# Designing a nanobody against a Bacteroidota luciferase domain-containing protein

The starting design is a 118-residue nanobody set against a mostly helical surface of its target, a luciferase domain-containing protein from Bacteroidota. The target sequence may represent a single domain.

Target: MKLEITNEIENIILQWKETSATDGDFGLREFLFRGKEIGHIHSNGELDISFGNKLTKMLLSQNLVQQHLYVPETSITYKVSSEEQIPFAISLLRFSYILVLKKFCENDKQSITIFETELIKLPKSLSSIYLNIK

Starting nanobody: EVQLVESGGGLVQPGGSLRLSCTASGMTSDDFFMGWYRQAPGNQRELAATIYDEVFAIYADSVKGRFTISRDKNTVYLQMNSLKPEDTAVYYCHLLLKSSSGTVVRYWGQGTQVTVSS

Folding the sequences together gives this model.
Amino acid sequence: MKLEITNEIENIILQWKETSATDGDFGLREFLFRGKEIGHIHSNGELDISFGNKLTKMLLSQNLVQQHLYVPETSITYKVSSEEQIPFAISLLRFSYILVLKKFCENDKQSITIFETELIKLPKSLSSIYLNIK
Amino acid sequence: EVQLVESGGGLVQPGGSLRLSCTASGMTSDDFFMGWYRQAPGNQRELAATIYDEVFAIYADSVKGRFTISRDKNTVYLQMNSLKPEDTAVYYCHLLLKSSSGTVVRYWGQGTQVTVSS
């Protein structure tokens, strides 16, 4: 079950422009965009994402995610235990992807177009957090 | 059906100003990007400015500090100051939204000519 969930998440993520996935230790699966990690999922279904201090605090305050066990000040964990949780897991990864995309928007007109498209796909719970950091 | 009505374009001297407006109708939500792309002869259509949720604006580097986009519900305005000959283009109102099926859809206006000429 959890391997099937990981594979489904990966199949969706790999449809995104310039993404890849690599294996890590102990069944860990890393998702990357242009060589930068946007998140990883453990064999037990725990999705970990580094959002940095400010966004991590905002996400935790909304009760959307859990603290990361080992890096609680800058990373979140979202445990994916069922298929119904996959859409929100994808949305968290999309949020991380958008943050990396934003760094490229000043130098790449195509990145701006992708950024617009990806931002409109986020649920309001995440897009409102993004808009509040500006 | 979604419709975009543009106005504003024209001919100005370098250093001049113009204000574009565009009103959208037929959407089922207010969750959209709306703004302008522009196309000069021989070039690809490129973003000039767009705004989401009345507060979040994105500008092309070539217009930052000179153009200001604002939105009042379903109408967006582009204030273009300190215009340069390089700003000469057809400006297309652009609407980006998520349809009821979850598909991202783009709509385009008819375009309005902006000409900056000494």

Residues are numbered sequentially along each chain, without an antibody numbering scheme. All structures here are predicted, and each effect comes from comparing modelled interfaces rather than from measurement.

In the nanobody's CDR1, Asp31 forms a salt bridge with the target's Lys124, and Phe33 rests on Glu116 and Leu119. In CDR2, Tyr52, Phe56 and Ile58 cover a hydrophobic patch made of Phe115, Leu119, Ile120, Tyr130 and Leu131. In CDR3, Leu96 meets Glu116, while Val104 lies along Thr117, Ile120 and Lys121. The binder's Tyr37, Thr50 and Arg106 make polar contacts with Glu116, and its framework residues Glu46 and Leu47 reach Lys109 and Ile112.

Each round makes substitutions in the template, the best design so far, and is judged against it.

## Round 1: F33H

F33H, in CDR1, is predicted to weaken binding sharply. Phe33 lies against the target's Glu116 and Leu119, but with histidine the model cannot place the nanobody reliably. The smaller, more polar ring is probably a poor partner for the leucine. The starting design remains the template.

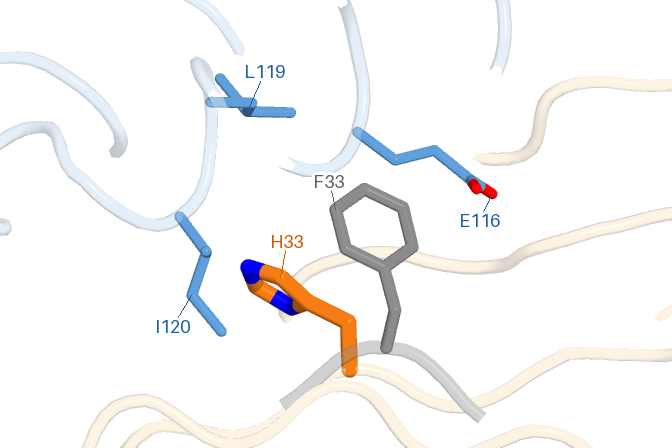
F33H near Glu116, Leu119 and Ile120, with the old side chain in gray, the new one in orange and target residues in blue. These views use one predicted model apiece and draw its polar contacts as dashes; a bond that most other predictions lack is treated as absent in the text.

## Round 2: F33Y and L96N

Combining F33Y in CDR1 with L96N in CDR3 is predicted to be severely damaging. Both original side chains lie against the target's Glu116, and the variant has no dependable binding pose. Each substitution adds a polar group that may be costly to bury, but their effects cannot be separated. Neither is kept.

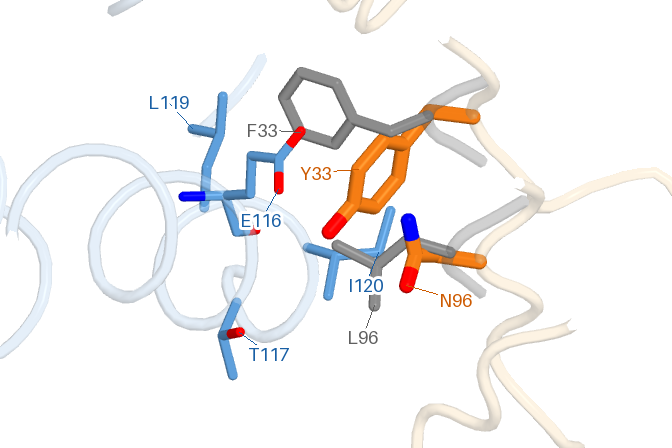
F33Y and L96N laid onto the earlier design's pose, with the target's Glu116, Thr117, Leu119 and Ile120.

## Round 3: F56E and L97S

With F56E in CDR2 and L97S in CDR3, the modelled interaction gets stronger. Phe56 lay against the target's Phe115, Leu119, Tyr130 and Leu131. Glu56 stays against Tyr130, hydrogen-bonds to it, and forms salt bridges with Lys102 and Lys134. An acid plausibly suits this spot, where the hydrophobic patch borders positive charge.

The binder's Tyr52 now reaches Leu119, Asp53 meets Leu131, and Asp30 pairs with Lys124, although Arg106 loses its hydrogen bond to Thr117. Residue 97 only grazes Ile120 as either leucine or serine. The contacts point toward Glu56, but the gain belongs to the pair, and both enter the template.

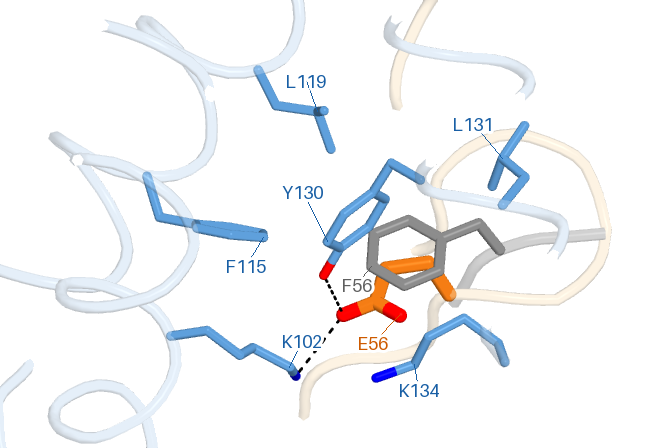
F56E among the target's Lys102, Phe115, Leu119, Tyr130, Leu131 and Lys134.

## Round 4: D53G and K98A

D53G in CDR2, together with K98A in CDR3, is predicted to boost binding. Asp53 sat against the target's Leu131, which Gly53 hardly reaches. Lys98 donated a hydrogen bond to the backbone of Lys121, whereas Ala98 rests on Ile120.

Removing an acid from beside a leucine may help, as may removing a positive charge near the target's lysines, though neither is tested alone. The gain comes despite the loss of the hydrogen bond from the binder's Thr50 to Glu116 and of contacts from Leu96 and Val104 to Ile120. Both substitutions are carried forward.

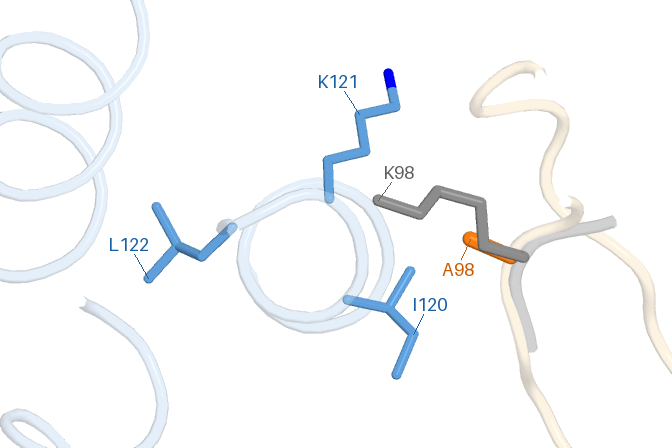
K98A beside the target's Ile120, Lys121 and Leu122.

## Round 5: L96Y

L96Y, in CDR3, is predicted to diminish binding greatly. Leu96 touches the target's Glu116. Tyrosine keeps that contact, extends to Thr117 and Ile120, and hydrogen-bonds to Thr117, while the binder's Val104 loses its hold on that threonine. The ring may crowd its neighbor, but the contacts do not explain so large a loss. Leu96 stays.

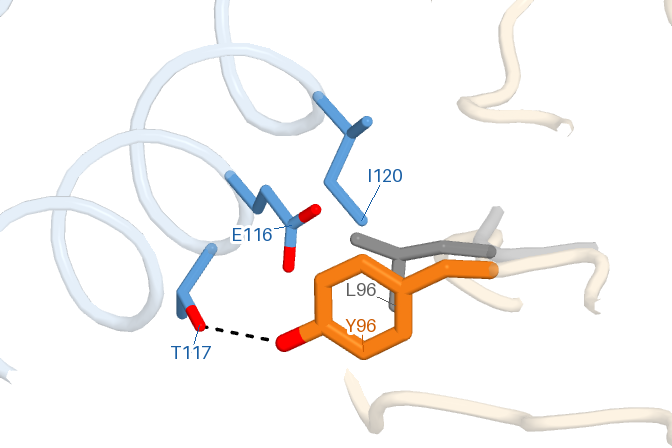
L96Y with the target's Glu116, Thr117 and Ile120.

## Round 6: F33N

The modelled interaction gets much weaker with F33N in CDR1. In this template Phe33 spans the target's Phe115, Glu116 and Leu119, whereas asparagine only brushes Ile120. The binder's Tyr37 and Thr50 gain hydrogen bonds to Glu116, and the salt bridge to Lys124 passes from Asp30 to Asp31, but these do not compensate. As with histidine, the likely cause is lost nonpolar surface, and phenylalanine is retained.

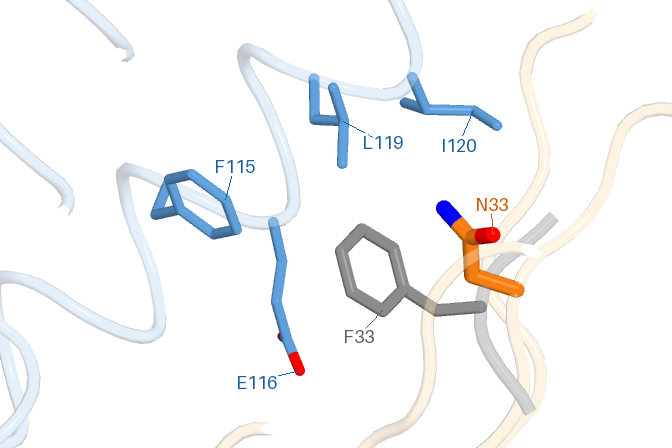
F33N facing the target's Phe115, Glu116, Leu119 and Ile120.

## Round 7: R106T

R106T, in CDR3, is predicted to be tolerated, with essentially no change. Arg106 began with a salt bridge to the target's Glu116, but in this template it only skims Thr113, Glu116 and Thr117. Threonine makes no consistent contact, so there seems to be little to lose or gain. The template keeps arginine.

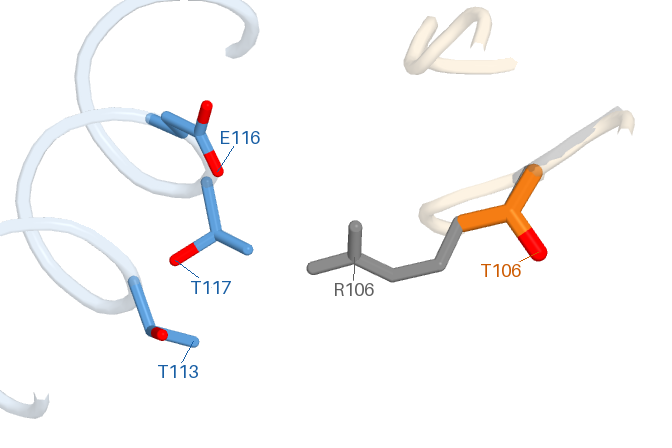
R106T near the target's Thr113, Glu116 and Thr117.

## Round 8: Y52T and A57I

The CDR2 pair Y52T and A57I is predicted to be highly damaging. Tyr52 lies across the target's Leu119, Ile120, Ser127 and Leu131, while Ala57 is only just within reach of Lys102. The variant finds no reliable pose. Threonine is probably too short to replace the ring, although added bulk at position 57 could also contribute. Both are discarded.

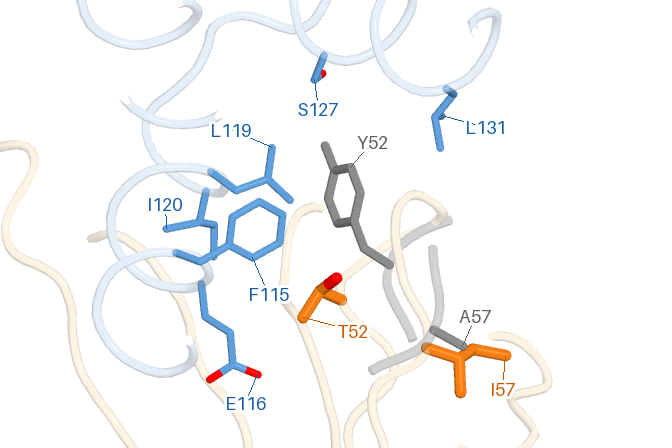
Y52T and A57I with the target's Phe115, Glu116, Leu119, Ile120, Ser127 and Leu131.

## Round 9: Y52K

On its own, Y52K in CDR2 is predicted to weaken binding drastically. The model again gives no trustworthy placement, and this time position 52 alone is responsible. Lysine would put a flexible, charged chain where a flat ring covered the target's Leu119, Ile120 and Leu131, presumably an unfavorable exchange. The template is unchanged.

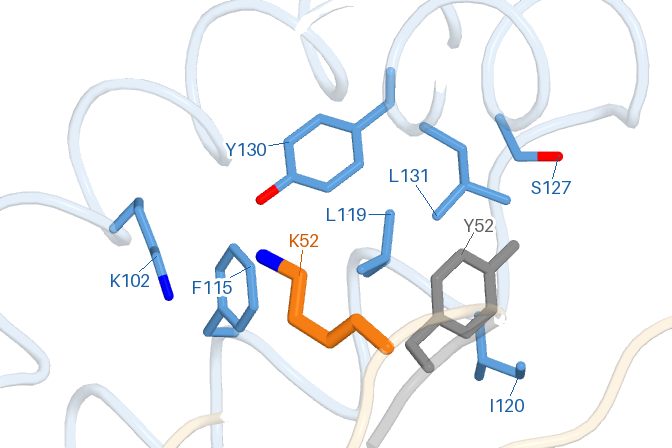
Y52K laid onto the earlier design's pose, with the target's Lys102, Phe115, Leu119, Ile120, Ser127, Tyr130 and Leu131.

## Round 10: Y52L and I58N

When Y52L and I58N are made together in CDR2, the modelled interaction becomes far weaker. Leu52 keeps the target's Leu119 but turns to Phe115 and Glu116, leaving Ile120, Ser127 and Leu131. Ile58 touched both Ile112 and Phe115, and Asn58 retains only Ile112. Hydrophobicity alone may not suffice at position 52, but the polar residue at 58 could equally be at fault. Neither is adopted.

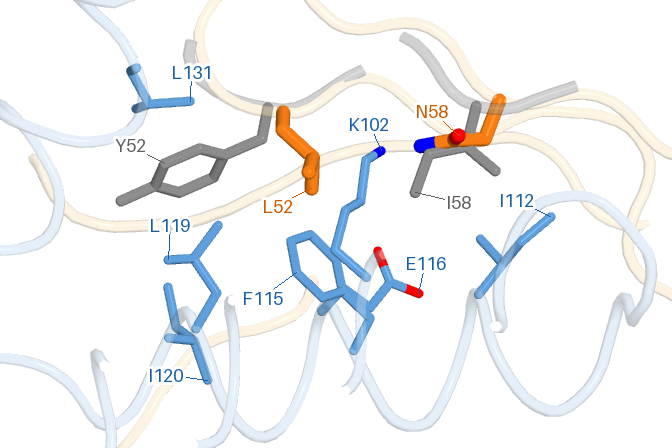
Y52L and I58N with the target's Lys102, Ile112, Phe115, Glu116, Leu119, Ile120 and Leu131.

## Round 11: L96I and V104N

L96I and V104N, both in CDR3, are predicted to diminish binding, though less steeply than L96Y. Ile96 adds the target's Thr117 and Ile120 to leucine's contact with Glu116, and Asn104 meets Thr117 as valine did. The binder's Tyr37 and Arg106 also regain polar contacts with Glu116. The contacts therefore do not account for the decline; altered branching or the cost of burying an amide might. The pair is dropped.

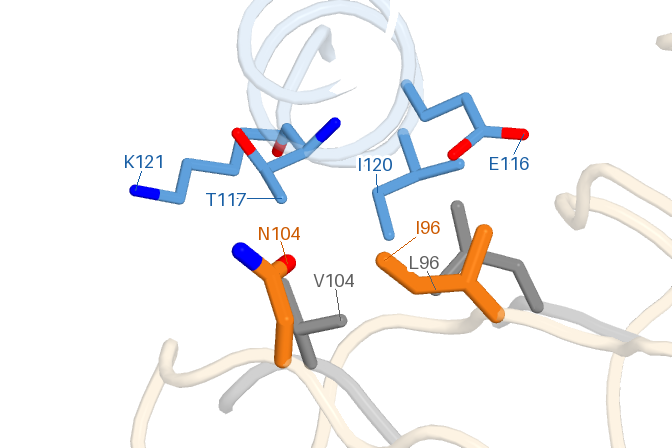
L96I and V104N along the target's Glu116, Thr117, Ile120 and Lys121.

## Round 12: F33N and A57W

Pairing F33N in CDR1 with A57W in CDR2 is predicted to weaken binding markedly. Asn33 gives up phenylalanine's close fit to the target's Phe115, Glu116 and Leu119, making only glancing contact with Glu116 and Ile120. Trp57, like alanine, scarcely reaches Lys102. F33N alone already causes a large predicted loss, and tryptophan does not rescue it, so the template stands.

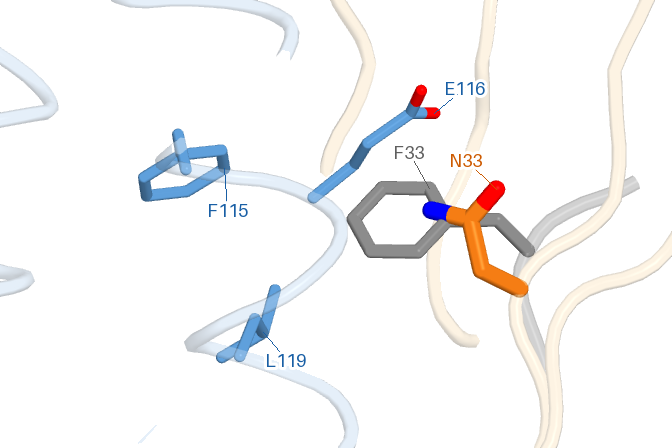
F33N beside the target's Phe115, Glu116 and Leu119.

## Round 13: F32Y and Y52A

F32Y in CDR1 with Y52A in CDR2 is predicted to be very damaging. Residue 32 only grazes the target's Ile120 with either ring. Ala52 is left with faint contacts to Leu119 and Leu131, so the lost cover over the hydrophobic patch is the likelier cause, although the pair does not isolate it. Neither substitution is kept.

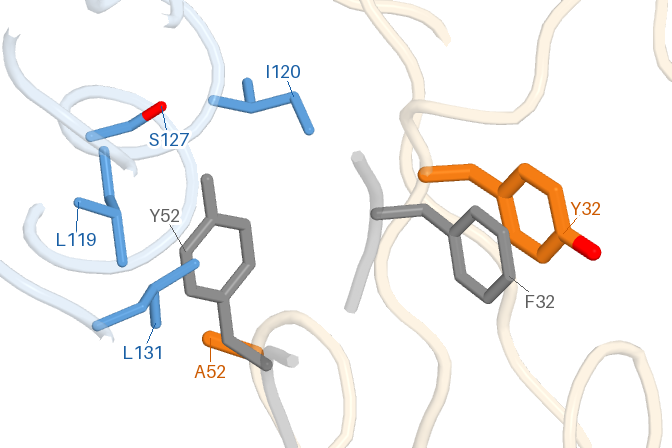
Y52A and F32Y near the target's Leu119, Ile120, Ser127 and Leu131.

## Round 14: F32W and Y52N

F32W in CDR1 and Y52N in CDR2 together make the modelled interaction much weaker. The variant has no well-defined pose, so its contacts cannot be read. A small amide seems ill suited to the target's Leu119, Ile120 and Leu131, and a bulkier ring at the marginal position 32 may add its own cost. The template stays as it is.

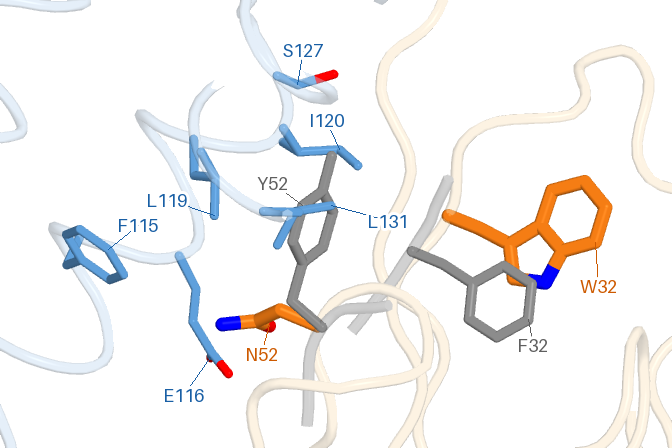
Y52N and F32W with the target's Phe115, Glu116, Leu119, Ile120, Ser127 and Leu131.

## Round 15: Y52F

Y52F, in CDR2, is predicted to strengthen binding. Phenylalanine preserves tyrosine's contacts with the target's Leu119, Ile120, Ser127 and Leu131. The binder's Phe33 and Leu96 also gain contact with Ile120, and Asp31 forms a salt bridge with Lys124. Taken with the other variants at position 52, this suggests that the site needs the aromatic ring, while the hydroxyl is a burden in nonpolar surroundings. This variant becomes the template.

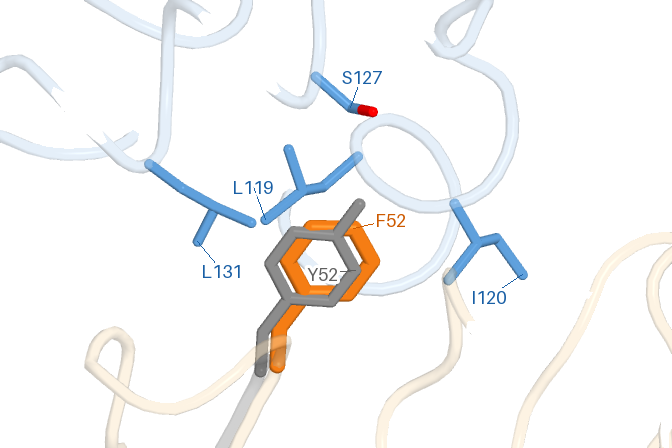
Y52F against the target's Leu119, Ile120, Ser127 and Leu131.

## The resulting design

The best design overall carries Y52F, D53G, F56E, L97S and K98A. It is predicted to bind far more strongly than the starting nanobody, and its interface is modelled with confidence.

Final nanobody: EVQLVESGGGLVQPGGSLRLSCTASGMTSDDFFMGWYRQAPGNQRELAATIFGEVEAIYADSVKGRFTISRDKNTVYLQMNSLKPEDTAVYYCHLLSASSSGTVVRYWGQGTQVTVSS

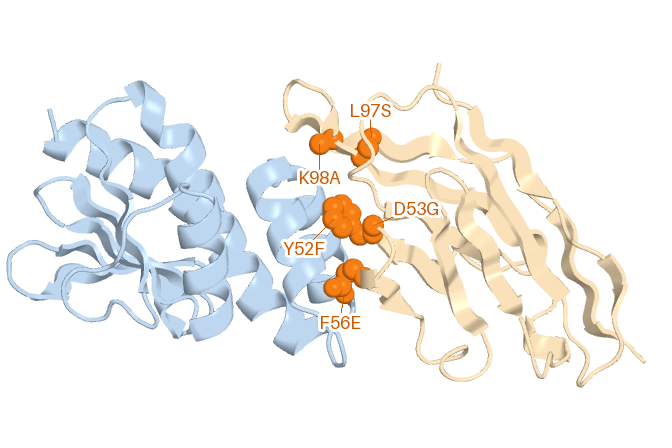
The final complex, with the target in pale blue, the binder in pale orange and side chains that differ from the start as orange spheres.

## What this target wants from a binder

The predictions favor a nonpolar center over the target's Phe115, Leu119, Ile120 and Leu131, with phenylalanine at binder positions 33 and 52. Aliphatic side chains surround these rings: Val55 on Leu131, Ile58 on Ile112 and Phe115, and Leu96, Ala98 and Val104 around Ile120.

At the edges, the predictions favor acids facing the target's lysines. The binder's Asp30 and Asp31 pair with Lys124, and Glu56 pairs with Lys102 while hydrogen-bonding to Tyr130. Position 106 appears to contribute little.

The substitutions to avoid are smaller, polar ones at position 33, loss of the ring at 52, and tyrosine at 96. Asparagine at 58, 96 or 104 is also suspect, though tested only in pairs. In these models, extra polar contacts to Glu116 do not make up for lost hydrophobic fit.